# Substitutions in a nanobody designed against a Micrococcales acyltransferase

The target was an acyltransferase from Micrococcales, possibly a single domain of it: MTRNTLEARGPLVLKTISPGAGIEIGEDSGLTSVTISASSWITIGQRVLVGAGVLITDSDHHVVAADPVELRRHSGLPTPAARNRVVIEDDVFIGARAIVLKGVTIGRGSVIGAGSVVASNVPPGVIAAGNPCRVIATLKDFPV

The starting nanobody, numbered sequentially like the target, was: EVQLVESGGGLVQAGGSLRLSCVASGIDISDDMMAWYRQPPGNERDWVATIDGGDTQYADSVKGRFTVSRDNAKNTLYLQMNSLEPEDTATYYCWDSEYRIWGQGTLVTVSS

None of these binders was made or assayed, so all structures and effects on binding are predictions.

1. The first mutant combined G54S in CDR2 with E98G in CDR3. G54 had no steady contact with the target, while E98 formed a salt bridge with target R85. Here the pair raised predicted binding, and the mutant became the working design. Neither S54 nor G98 held a contact, but binder E44 now lay against target D141 and F142, and binder R100 reached target V87. Glycine may have let CDR3 settle more closely, repaying the lost salt bridge, although the gain could not be assigned to either substitution alone.

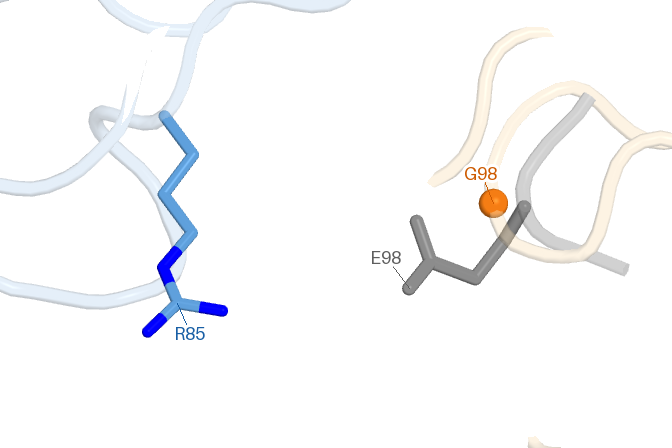
E98G beside target R85, with the old side chain gray, the new one orange and target residues blue. Only one of the repeated predictions is pictured each time, with dashes for its possible hydrogen bonds; the discussion ignores those that don't recur across predictions.

2. M33F in CDR1 was paired with R100L in CDR3. M33 rested on target N121, V122 and P123, while R100 lay along target V87, E89 and T105 and formed a salt bridge with E89. What this mutant did to predicted binding, relative to the working design, was reduce it. F33 touched the same residues as methionine, but L100 only packed against E89. Leucine is shorter than arginine and uncharged, so the loss of reach and charge pairing was a plausible cause, though the phenylalanine may also have contributed.

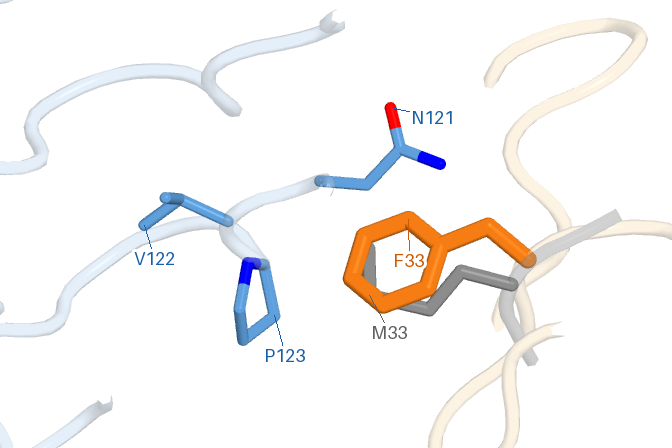
M33F with target N121, V122 and P123.

3. W95I replaced a CDR3 tryptophan that sat against target P124. The predicted direction of binding was steeply downward. I95 still touched P124, but the binder shifted on the target: framework Y37 lost target V144, and E44 left F142 and P143 for a spot near K140 and the like-charged D141. A flat aromatic face suits a proline ring, and the smaller, branched isoleucine probably could not hold the same docking position.

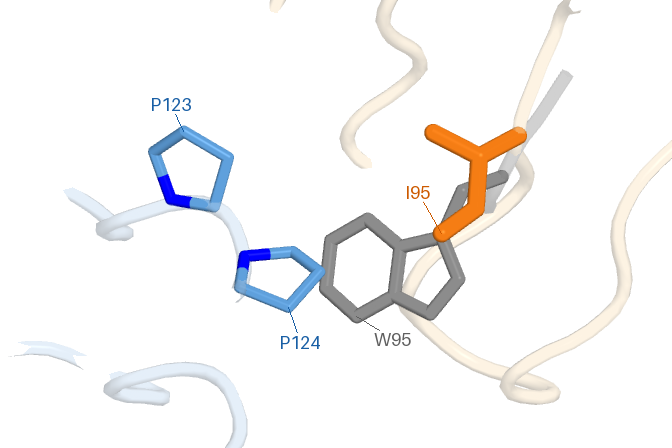
W95I with target P123 and P124.

4. M34L changed a CDR1 residue that made no lasting contact with the target. It left the nanobody a stronger binder in the prediction and was carried forward. L34 did not engage the target either, and the only change noted was that binder E44 stopped touching target D141. The contacts did not clearly explain the gain. This position usually points into a nanobody's core, so leucine may have better supported the neighboring M33.

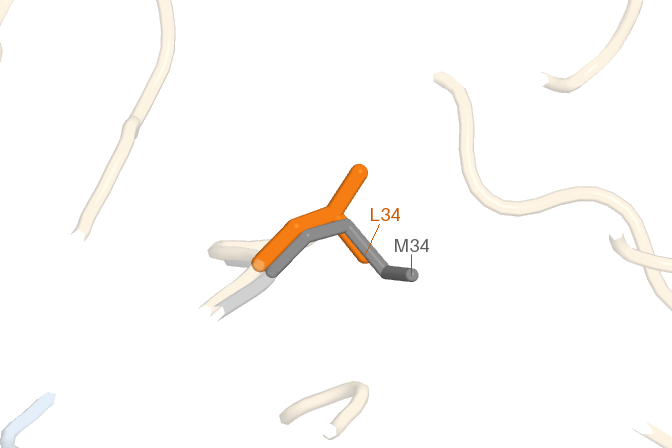
M34L, with no target residue near enough to be drawn.

5. S97Y put a large aromatic side chain in place of a CDR3 serine that touched target N121. Incorporating it was predicted to reduce affinity sharply. No reliable bound arrangement emerged, so there were no new contacts to interpret. The simplest inference was that the space beside N121 could not take a tyrosine ring.

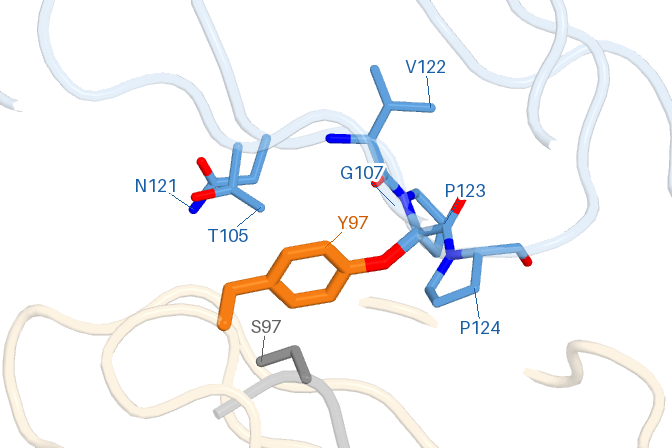
S97Y with target T105, G107 and N121 to P124.

6. D55Y replaced the CDR2 aspartate that formed a salt bridge with target R134. On evaluation, this mutant was predicted to bind more weakly than the working design. Y55 packed against R134 and hydrogen-bonded to it, but binder Q57 lost its packing on that arginine and binder T50 lost target P123. A neutral ring was apparently an incomplete replacement for a negative charge, and its bulk may have displaced nearby residues.

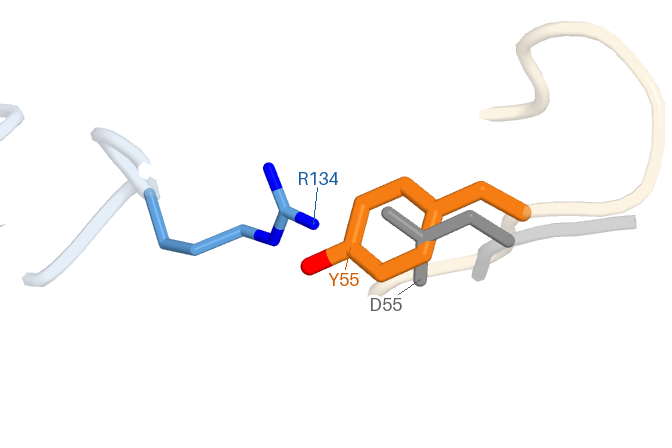
D55Y with target R134.

7. D52Y and D55L together removed two CDR2 aspartates. D52 only grazed target S120 and N121, while D55 paired with target R134. Here predicted binding fell greatly. The mutant could not be placed on the target with any confidence. Leucine could not have kept the salt bridge, and tyrosine may have crowded the target loop around N121, but their effects could not be separated.

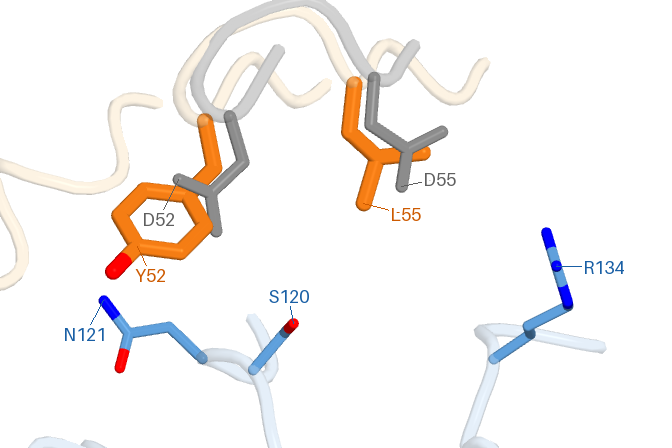
D52Y and D55L with target S120, N121 and R134.

8. M33Y, on its own, altered the methionine lying across target N121, V122 and P123. Its effect on modelled binding was a large reduction. Y33 kept those contacts and added a hydrogen bond to the N121 backbone. Elsewhere, however, binder Q57 lost its packing on target V135, R100 lost V87, and E44 moved from P143 toward the like-charged D141, bonding to its backbone. The rigid ring probably fitted only by disturbing the rest of the interface, a reminder that a new hydrogen bond need not be a net gain.

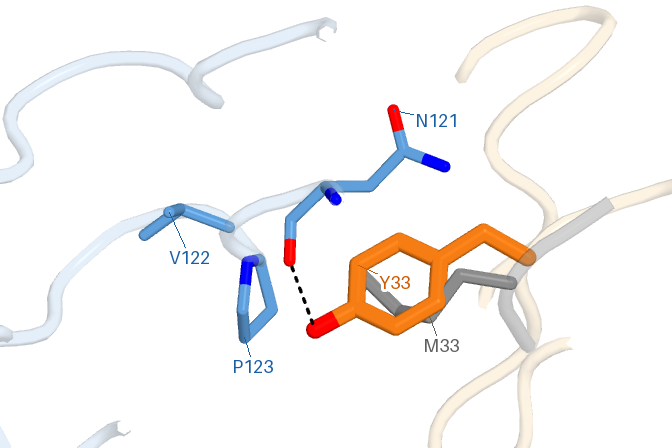
M33Y with target N121, V122 and P123.

9. M33D was combined with S97Q. Both original residues touched target N121, and M33 also covered V122 and P123. For this pair, computed binding went far downward. D33 hydrogen-bonded to N121 but no longer reached V122 or P123. Q97 still touched N121 and bonded to the backbone of target T105 and V122, while binder R100 lost its packing on V87 and E89. The new polar bonds seemingly did not make up for the lost packing, and either substitution could have been responsible.

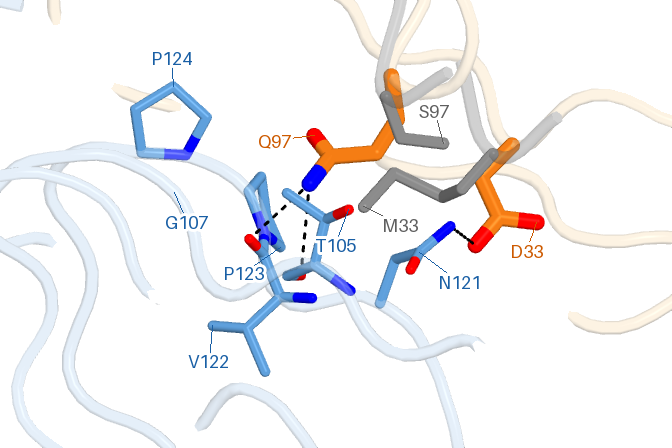
S97Q and M33D with target T105, G107 and N121 to P124.

10. T50N changed a CDR2 threonine that rested against target P123. It made the nanobody a stronger predicted binder, and the mutant became the working design. N50 merely brushed target P123 and V135, but the backbone of binder T56 gained a hydrogen bond to target R134. The benefit was therefore probably indirect: removing the branched threonine may have let CDR2 sit better against the target strand carrying R134.

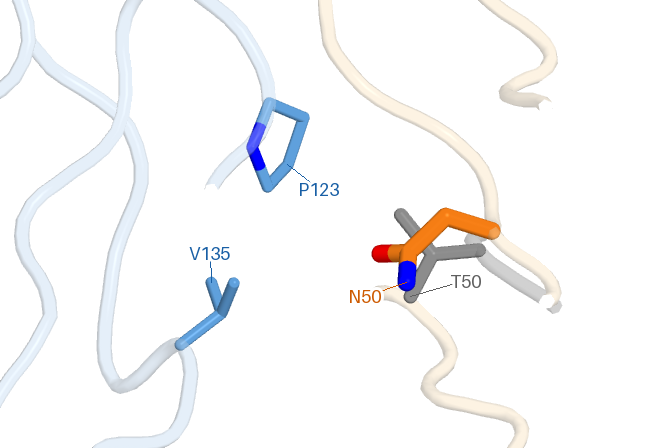
T50N with target P123 and V135.

11. S97G removed the small side chain that touched target N121. Incorporating it was expected to lower affinity. G97 had no steady contact, binder R100 lost its packing on target V87 and T105, and framework W47 lost target T138. Serine probably both filled a small space and restrained CDR3. Taken with the tyrosine result, this suggested that the position needed a side chain, but a compact one.

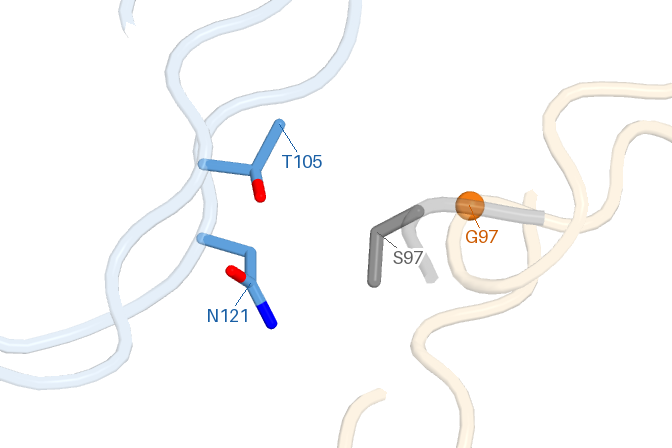
S97G with target T105 and N121.

12. W95T and R100H both fell in CDR3. W95 lay against target G107 and P124, and R100 spanned target V87, E89 and T105, with its salt bridge to E89. This mutant was predicted to bind far more weakly than the working design. T95 lost steady contact with the target, while H100 touched only E89, with a hydrogen bond in place of the salt bridge. Both side chains were probably too short for their sites. The result agreed with W95I, although the histidine's share was unknown.

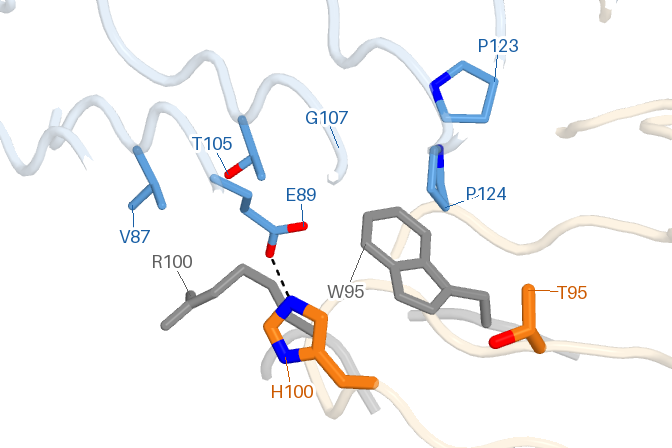
R100H and W95T with target V87, E89, T105, G107, P123 and P124.

13. M33Q and D55Q placed glutamine at two sites, one where methionine covered target N121 to P123 and one where aspartate paired with target R134. Here the substitutions lowered predicted binding greatly. Q33 touched N121 and bonded to its backbone but gave up V122 and P123, and Q55 hardly reached R134. The hydrogen bonds from binder D52 to N121 and from binder T56 to R134 also disappeared. Glutamine resembles methionine in length and aspartate in polarity, but it likely supplied neither the nonpolar surface of the first nor the charge of the second.

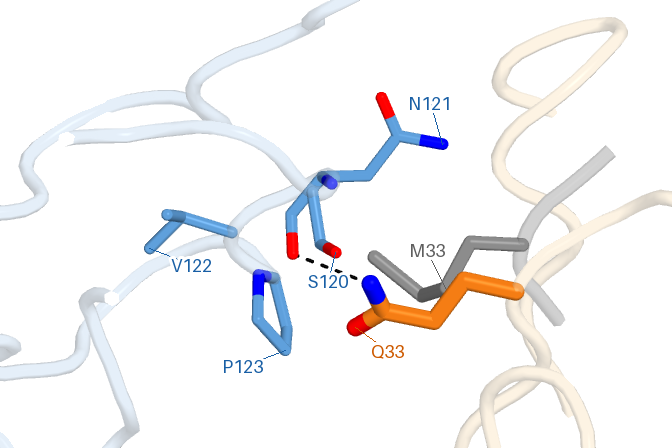
M33Q with target S120, N121, V122 and P123.

14. A35G removed a CDR1 methyl group that made only glancing contact with target P123. What it did to predicted binding was reduce it sharply. G35 held no contact, binder W47 lost target T138, which binder D46 now touched, and R100 lost target V87 and T105. So faint an original contact hardly explained so large a loss. Glycine may have loosened the binder strand or left a cavity beneath the interface.

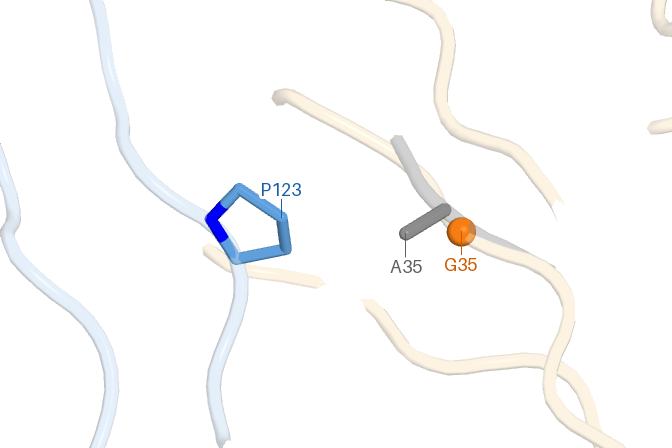
A35G with target P123.

15. D55Y was paired with R100A. D55 formed the salt bridge with target R134, while R100 formed the one with target E89 and also lay on V87 and T105. The predicted direction of binding was strongly downward. Y55 again packed on R134 and hydrogen-bonded to it, A100 scarcely touched E89, and binder T56 lost its backbone bond to R134. The drop exceeded that for D55Y alone, suggesting a further cost from losing the arginine, although the earlier mutant had lacked T50N.

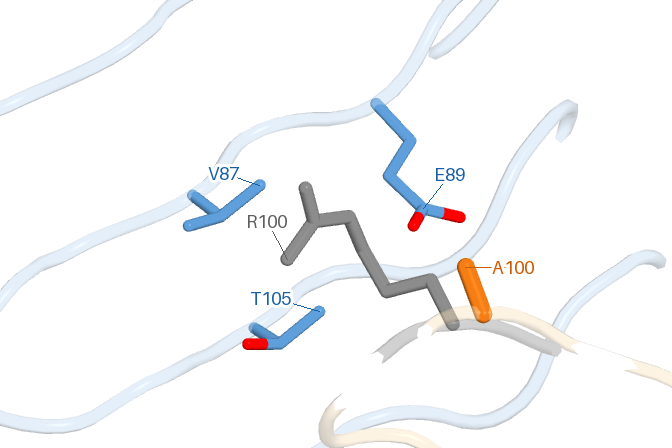
R100A with target V87, E89 and T105.

The best design overall was mutant 10, which carried M34L, T50N, G54S and E98G. It had a confidently modelled interface and was predicted to bind far better than the starting nanobody.

Its sequence was: EVQLVESGGGLVQAGGSLRLSCVASGIDISDDMLAWYRQPPGNERDWVANIDGSDTQYADSVKGRFTVSRDNAKNTLYLQMNSLEPEDTATYYCWDSGYRIWGQGTLVTVSS

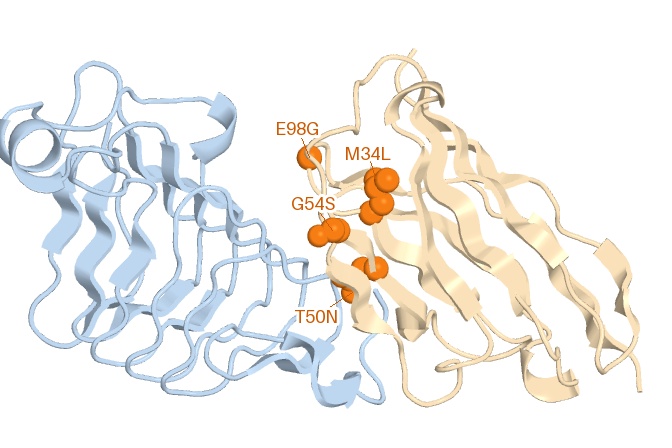
The whole final complex, with the target pale blue, the binder pale orange and the side chains that differ from the start as orange spheres.

The predictions favored a binder that covered the target's N121 to P124 loop with closely fitting side chains: flexible, nonpolar M33 across N121 to P123, broad, aromatic W95 on G107 and P124, small S97 against N121, and polar D52 hydrogen-bonded to N121. On the flanks they favored complementary charges, with acidic D55 at target R134 and long, basic R100 at target E89, though R100 was never changed alone. Binder T56 and Q57 added hydrogen bonds to the target's R134 and V135 strand. Framework Y37, E44, R45, W47 and W102 completed the interface around target P123, P124, V126, V135, T138, P143 and V144, but their alternatives were not explored.

The predictions disfavored rings or polar groups at binder position 33, glycine at 35, smaller side chains at 95, either bulk or glycine at 97, and loss of the charge at 55 or, less certainly, at 100. The favored substitutions all introduced residues with little or no target contact, which suggested keeping the main contacts intact and refining the positions that supported them.